A binder to this site on a bacterial DUF493 domain-containing protein faced a problem of mixed chemistry. The strands and neighbouring loops carried nonpolar leucine, isoleucine and proline side chains next to charged glutamates and polar backbone groups. Covering nonpolar surface is generally favorable, but a polar group cut off from water needs a new hydrogen-bond partner.

Target sequence: MEETENKLHLEYPCAWIYKIIGTDEDEMRMAIDEIIQDRNCLVTFSRSSRNNSYRCLNVEVIVESESHRQTLYELLKAHRAIKIIL

Starting nanobody (VHH) sequence: QVQLQESGGGLVQPGGSLRLSCAASGDVSSIQNMGWYRQSPGKQRELVATIGVLGLTAHVYSVKGRFTISRENAKNAWYLQMNSLKPEDTGVYYCHANLEGGRSSWGQGTQVTVSS

A model of the two together, with the target as the first chain:
Amino acid sequence: MEETENKLHLEYPCAWIYKIIGTDEDEMRMAIDEIIQDRNCLVTFSRSSRNNSYRCLNVEVIVESESHRQTLYELLKAHRAIKIIL
Amino acid sequence: QVQLQESGGGLVQPGGSLRLSCAASGDVSSIQNMGWYRQSPGKQRELVATIGVLGLTAHVYSVKGRFTISRENAKNAWYLQMNSLKPEDTGVYYCHANLEGGRSSWGQGTQVTVSS
């Protein structure tokens, strides 16, 4: 049954998107630069809240392994410029 | 449920070109990224190229400069343009998608044969 239940198996390397939400886009972009560090990523604006209180950015990056993917997630989650990571 | 269908494989001489296509149907909004893999006889399946939904691409070193992965906007279709083919590129090429929830979907594969 394992061969029919590969639902948690991701193939690496792959392109992965983190969706992050914060209040200051410049600080969020600085956080991305600090954490990702490599040029092999794309950052796009997704949307803002009704009153421009929040910014949502999409960060697409090539992740090399599950450990790499999880490490980037935890670093983004912990950064003070990032209020929510989806 | 995402279904992937490859096409475009075949027999080609060294130095030739092929374009593989992958069409996705079903719950296509669940696709997080796409990749092309290949499996040569007696070897493990290996990544050839990957592309994200925002367009970031990566290719393995052995095909860099010869193969190009791409996506056609709004068609849920992906392509692998293969140029300057070599006998070592022979194998079954699979389209693959990582889906929401850490799941994945594979196509059934398309044979590429580069005969000397």

Every structure here was modelled, and every statement about binding is a prediction from scoring a modelled interface, not a measurement. Residues are numbered sequentially along each chain, not by an antibody scheme.

In the starting model, the backbone of binder CDR2 residues Val53 to Leu56 hydrogen-bonded to target Glu60, and Asn33 in CDR1 met target Ala15. Binder CDR3 lay along target His9, Leu10 and Glu11, while framework residues Leu47 and Trp106 rested against target Pro13 and Glu11, respectively. Each step was built on the current lead, the best design up to that point, and compared with it.

## Step 1: L54K and S104A

Binder Leu54, in CDR2, lay against target Ile17 and Glu60, and binder Ser104, in CDR3, only grazed target His9. With lysine and alanine in their places, the design ranked lower, and neither mutation was kept. The variant could not be placed reliably on the target. A charge beside nonpolar Ile17 may have been unfavorable, but the two mutations were not tested separately.

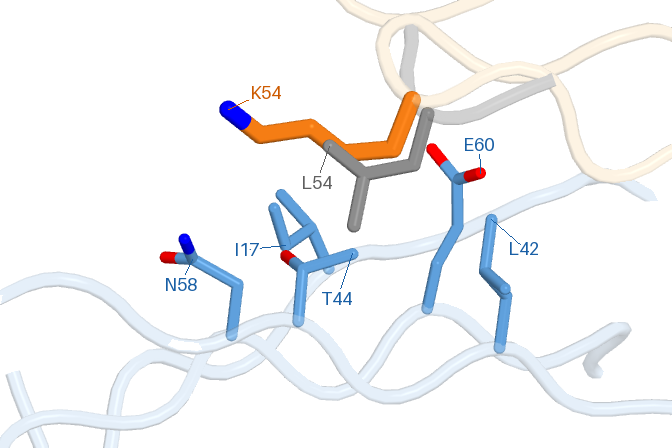
L54K, with the old side chain in gray, the new one in orange, and target Ile17, Leu42, Thr44, Asn58 and Glu60 in blue. Dashes in these pictures mark polar contacts in a single prediction; only those that persist from model to model count as bonds in the text.

## Step 2: L56D and S104L

L56D replaced a CDR2 leucine that spanned target Asn40 to Leu42 and Glu60 to Ile62, while S104L replaced the serine near target His9. Computed binding went down, so the starting design remained the current lead. No dependable model of the complex emerged. Aspartate would remove nonpolar contact and bring a negative charge close to target Glu60, making it the likelier cause, although S104L may have contributed.

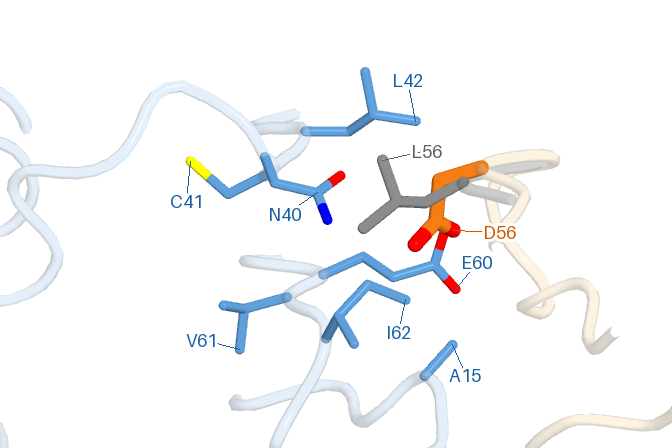
L56D laid onto the earlier design's pose, with target Asn40, Cys41, Leu42, Glu60, Val61 and Ile62.

## Step 3: N33W

Tryptophan took the place of binder Asn33, which touched target Ala15 and hydrogen-bonded to its backbone. The mutation was expected to hurt and was dropped. Its contacts were uncertain, but a large indole ring probably could not reproduce the close polar fit of a small amide.

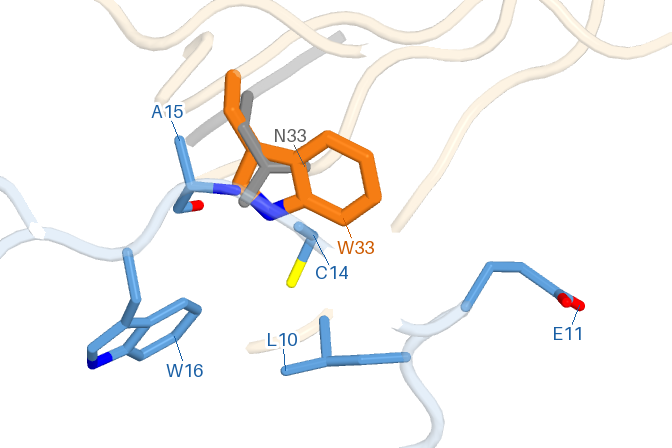
N33W beside target Leu10, Glu11, Cys14, Ala15 and Trp16.

## Step 4: L54N

Binder Leu54, the neighbour of target Ile17 and Glu60, was changed on its own to asparagine. This variant was predicted to bind worse and was set aside. Its position on the target was unresolved. Because asparagine is close to leucine in size but polar, the result suggested that nonpolar character mattered here, in keeping with the earlier lysine variant.

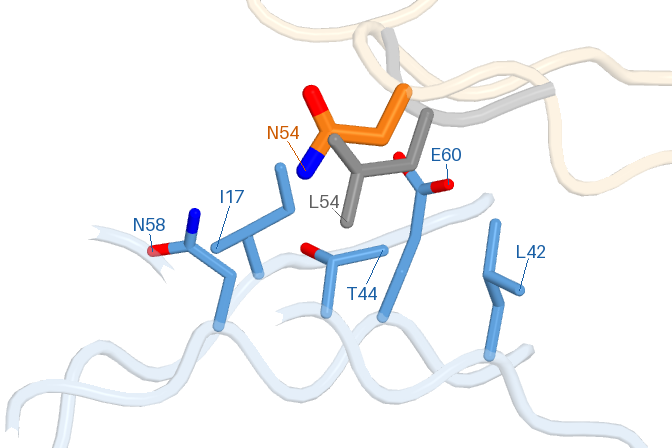
L54N with target Ile17, Leu42, Thr44, Asn58 and Glu60.

## Step 5: Q32K

In CDR1, binder Gln32 made only faint contact with target Ala15. Substituting lysine left the ranking about the same, and the current lead stood. Lys32 did lean against target Trp16, but a contact left partly exposed to water may repay little more than the cost of ordering a flexible side chain.

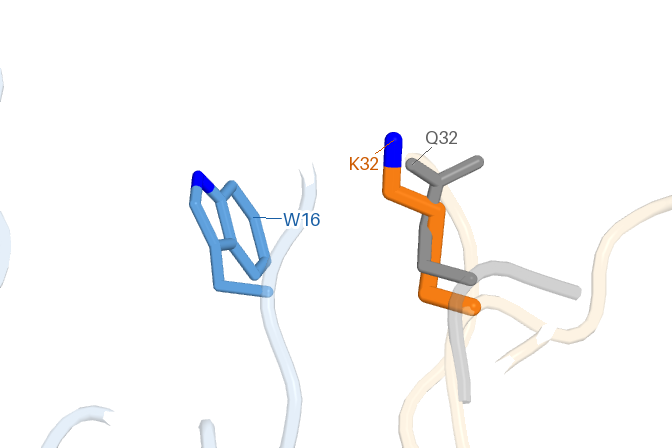
Q32K next to target Trp16.

## Step 6: G102V

Binder Gly102, in CDR3, shared a backbone-to-backbone hydrogen bond with target His9 before it became valine. Computed binding hardly moved, and glycine was retained. Val102 touched target Leu8 and Leu10, but the hydrogen bond was gone, so the gain and the loss may have roughly cancelled.

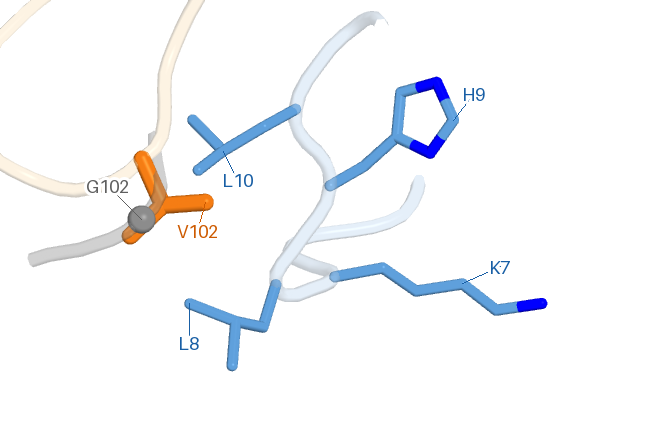
G102V alongside target Lys7, Leu8, His9 and Leu10.

## Step 7: R103K

This mutation exchanged one positive side chain for another at binder Arg103, a CDR3 residue that just brushed target Leu10. The two designs were about level by the score, and lysine was not carried forward. Lys103 brushed target His9 instead. With the charge conserved and the contact marginal, there was probably little to change.

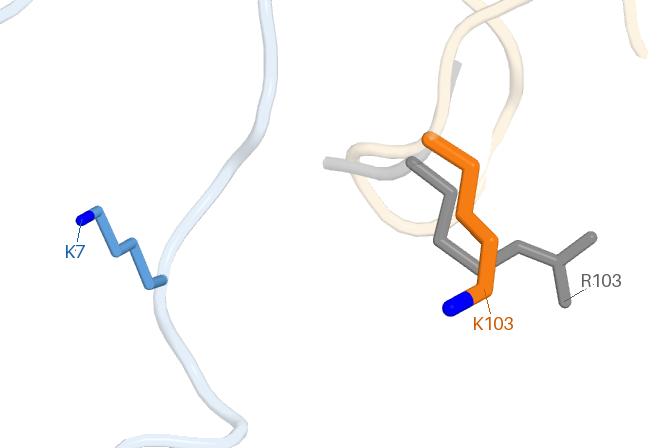
R103K shown with target Lys7.

## Step 8: G52L

Binder Gly52, in CDR2, sat in light contact with target Ala15 and Glu60. With leucine there, the design ranked far lower and was discarded. The complex could not be modelled with confidence. Glycine has no side chain, and adding one probably crowded the target or distorted the adjoining backbone that bonded to Glu60.

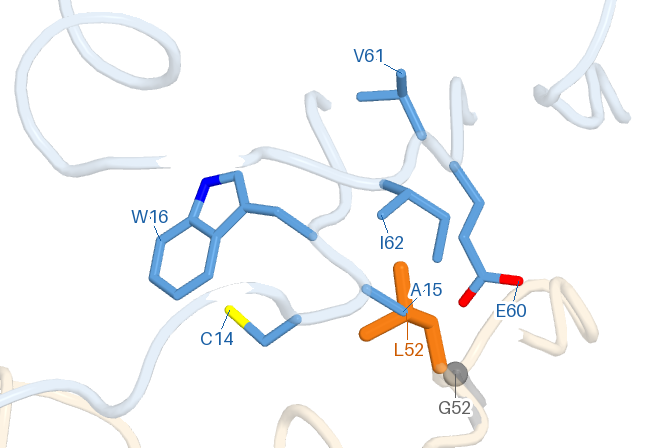
L52 from G52L laid onto the earlier design's pose, among target Cys14, Ala15, Trp16, Glu60, Val61 and Ile62.

## Step 9: T50L

Leucine replaced binder Thr50, a CDR2 residue that only just reached target Pro13, Cys14, Ala15 and Ile62. Computed binding went up, and this design became the current lead. Leu50 settled firmly against target Pro13, Cys14 and Ile62. The longer side chain, which lacks threonine's hydroxyl, probably filled a loosely packed space over this nonpolar patch.

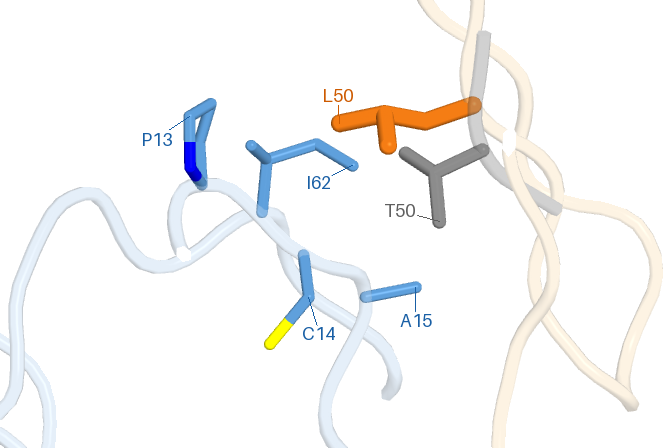
T50L facing target Pro13, Cys14, Ala15 and Ile62.

## Step 10: G52R

With Leu50 in place, binder Gly52 still skimmed target Ala15 and Glu60, and it was now changed to arginine. The variant was predicted to bind far worse, so glycine stayed. No trustworthy arrangement of the two proteins was found. Arginine can pair with glutamate in principle, but there was apparently no room for it here.

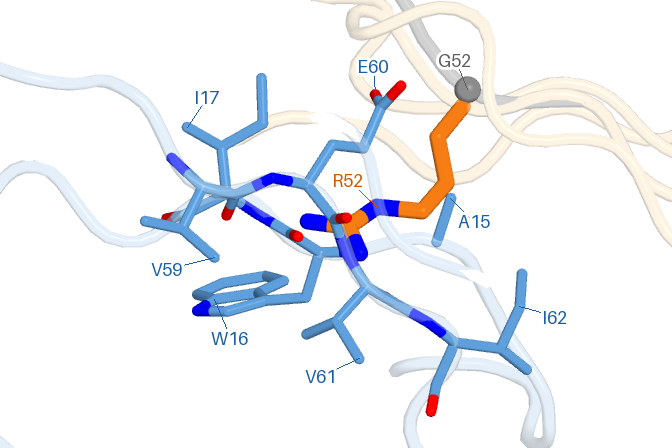
G52R laid onto the earlier design's pose, with target Ala15 to Ile17 and Val59 to Ile62.

## Step 11: Q32L and V53A

In the current lead, binder Gln32 now rested on target Trp16, and binder Val53 engaged target Glu60 through a backbone hydrogen bond. Changing them to leucine and alanine gave a design that was superior by the score, and both mutations joined T50L in the current lead.

Leu32 still lay against target Trp16, and Ala53 kept the hydrogen bond, so the contacts alone did not explain the gain. Leucine may have suited the aromatic ring, or alanine may have eased the fit of CDR2, but neither could be credited separately.

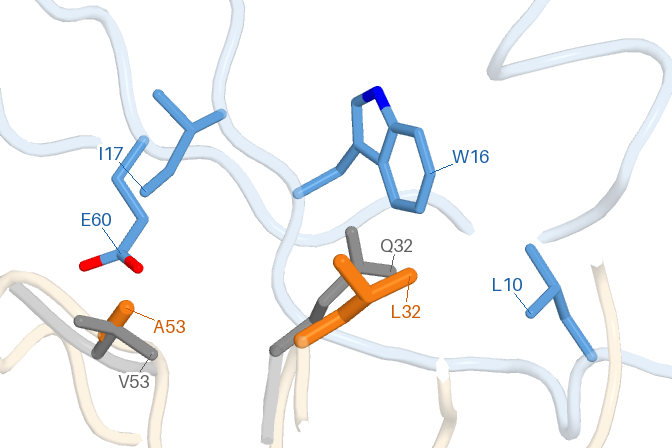
Q32L and V53A with target Leu10, Trp16, Ile17 and Glu60.

## Step 12: G52V and S104G

Valine replaced binder Gly52, at the edge of target Ala15 and Glu60, and glycine replaced binder Ser104, which by then had no consistent contact with the target. Computed binding fell sharply, and both mutations were rejected. The binding geometry was again uncertain. S104G could not be cleared, but the leucine and arginine results pointed to crowding at position 52.

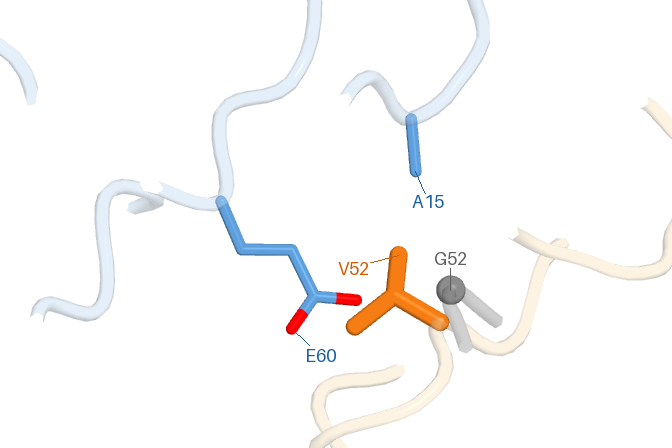
G52V near target Ala15 and Glu60.

## Step 13: L50F

Binder Leu50, seated against target Pro13, Cys14 and Ile62, was enlarged to phenylalanine. The design ranked far lower, and leucine was kept. No reliable contacts could be assigned to the ring. Since leucine had outranked both the smaller, polar threonine and this rigid aromatic residue, the space seemed to favor a nonpolar group of limited size and suitable shape.

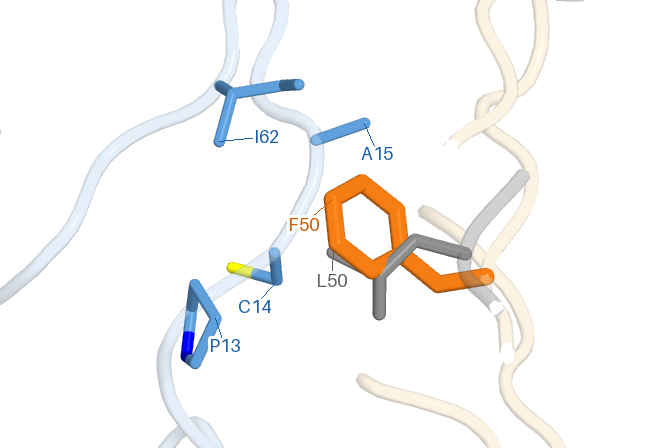
L50F with target Pro13, Cys14, Ala15 and Ile62.

## Step 14: L56M

Methionine was substituted for binder Leu56, which covered target Asn40 to Leu42 and Glu60 to Ile62. The variant was inferior by the score and was not adopted. Met56 preserved the backbone hydrogen bond to target Glu60 and most of the packing, but lost contact with target Val61. Branched leucine probably matched this surface more closely than a flexible, unbranched chain of similar size.

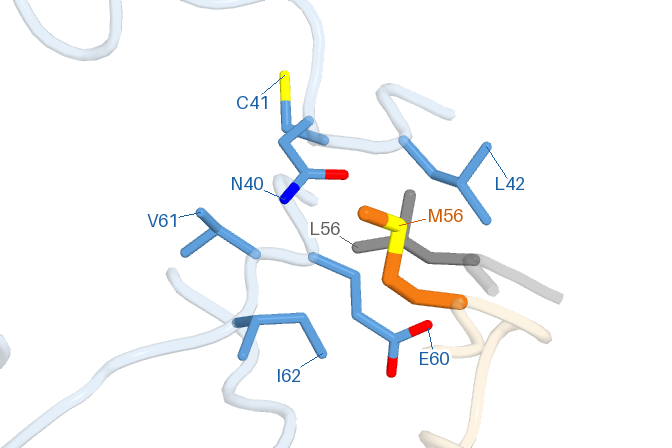
L56M against target Asn40, Cys41, Leu42, Glu60, Val61 and Ile62.

## Step 15: R103P

Binder Arg103, which made no lasting contact with the target in the current lead, became proline. The mutation was expected to help, and it was carried forward. Pro103 only grazed target His9, and elsewhere binder Leu32 lost its packing against target Trp16, so these contacts did not account for the improvement. Proline restricts the backbone and may have steadied CDR3 in a suitable shape. It also removed a positive charge that lysine had preserved.

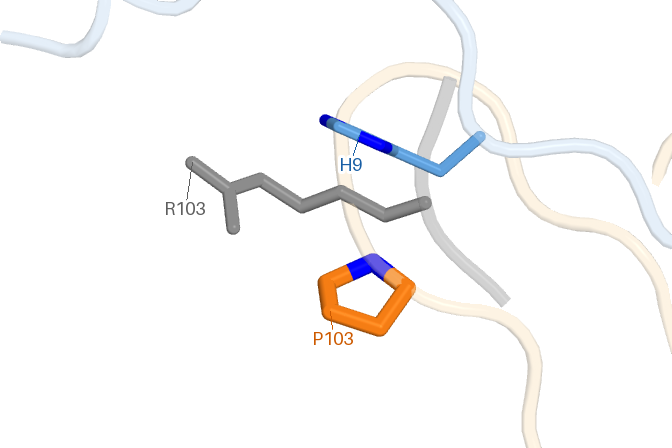
R103P beside target His9.

## Step 16: G101D

Aspartate replaced binder Gly101, a CDR3 residue in slight contact with target Leu8. Predicted binding was essentially unchanged, and the current lead kept its glycine. Asp101 found no steady partner on the target, and its charge probably remained in water at little cost or benefit.

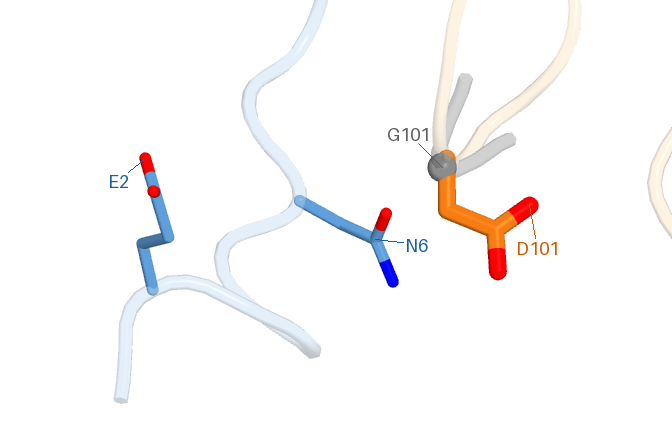
G101D shown with target Glu2 and Asn6.

## The final design

The best design overall came from step 15 and carried Q32L, T50L, V53A and R103P. It ranked far higher than the starting nanobody, and its interface was predicted with confidence.

Final sequence: QVQLQESGGGLVQPGGSLRLSCAASGDVSSILNMGWYRQSPGKQRELVALIGALGLTAHVYSVKGRFTISRENAKNAWYLQMNSLKPEDTGVYYCHANLEGGPSSWGQGTQVTVSS

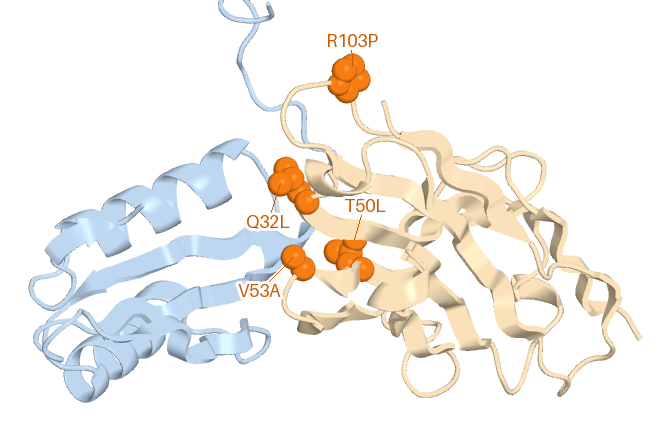
The whole final complex, with the target in pale blue, the binder in pale orange and the side chains that differ from the start as orange spheres.

## What the predictions favored

The predictions favored a binder whose CDR2 backbone, from position 53 to 56, hydrogen-bonded to target Glu60, with leucines covering the nonpolar surface nearby. Binder Leu50 fitted target Pro13, Cys14 and Ile62, binder Leu54 covered target Ile17, and binder Leu56 bridged the target segments around Leu42 and Ile62. Glycine was preferred at binder position 52, and a small hydrogen-bonding asparagine at 33, opposite the backbone of target Ala15.

Other binder residues supported the modelled interface but were never varied. Leu47 and Ala58 met target Pro13 and Ile62, while His96, Asn98 and Trp106 surrounded target Glu11, with Asn98 bonding to its backbone. The binder's periphery, at positions 32 and 101 to 103, was more tolerant. Proline was favored at 103, as was leucine at 32 when paired with alanine at 53.

The changes to avoid, according to the predictions, were above all added bulk at binder position 52 and an aromatic ring at 50. Also disfavored were tryptophan at 33, a polar residue at 54, methionine at 56 and, less certainly, a charge at either 54 or 56.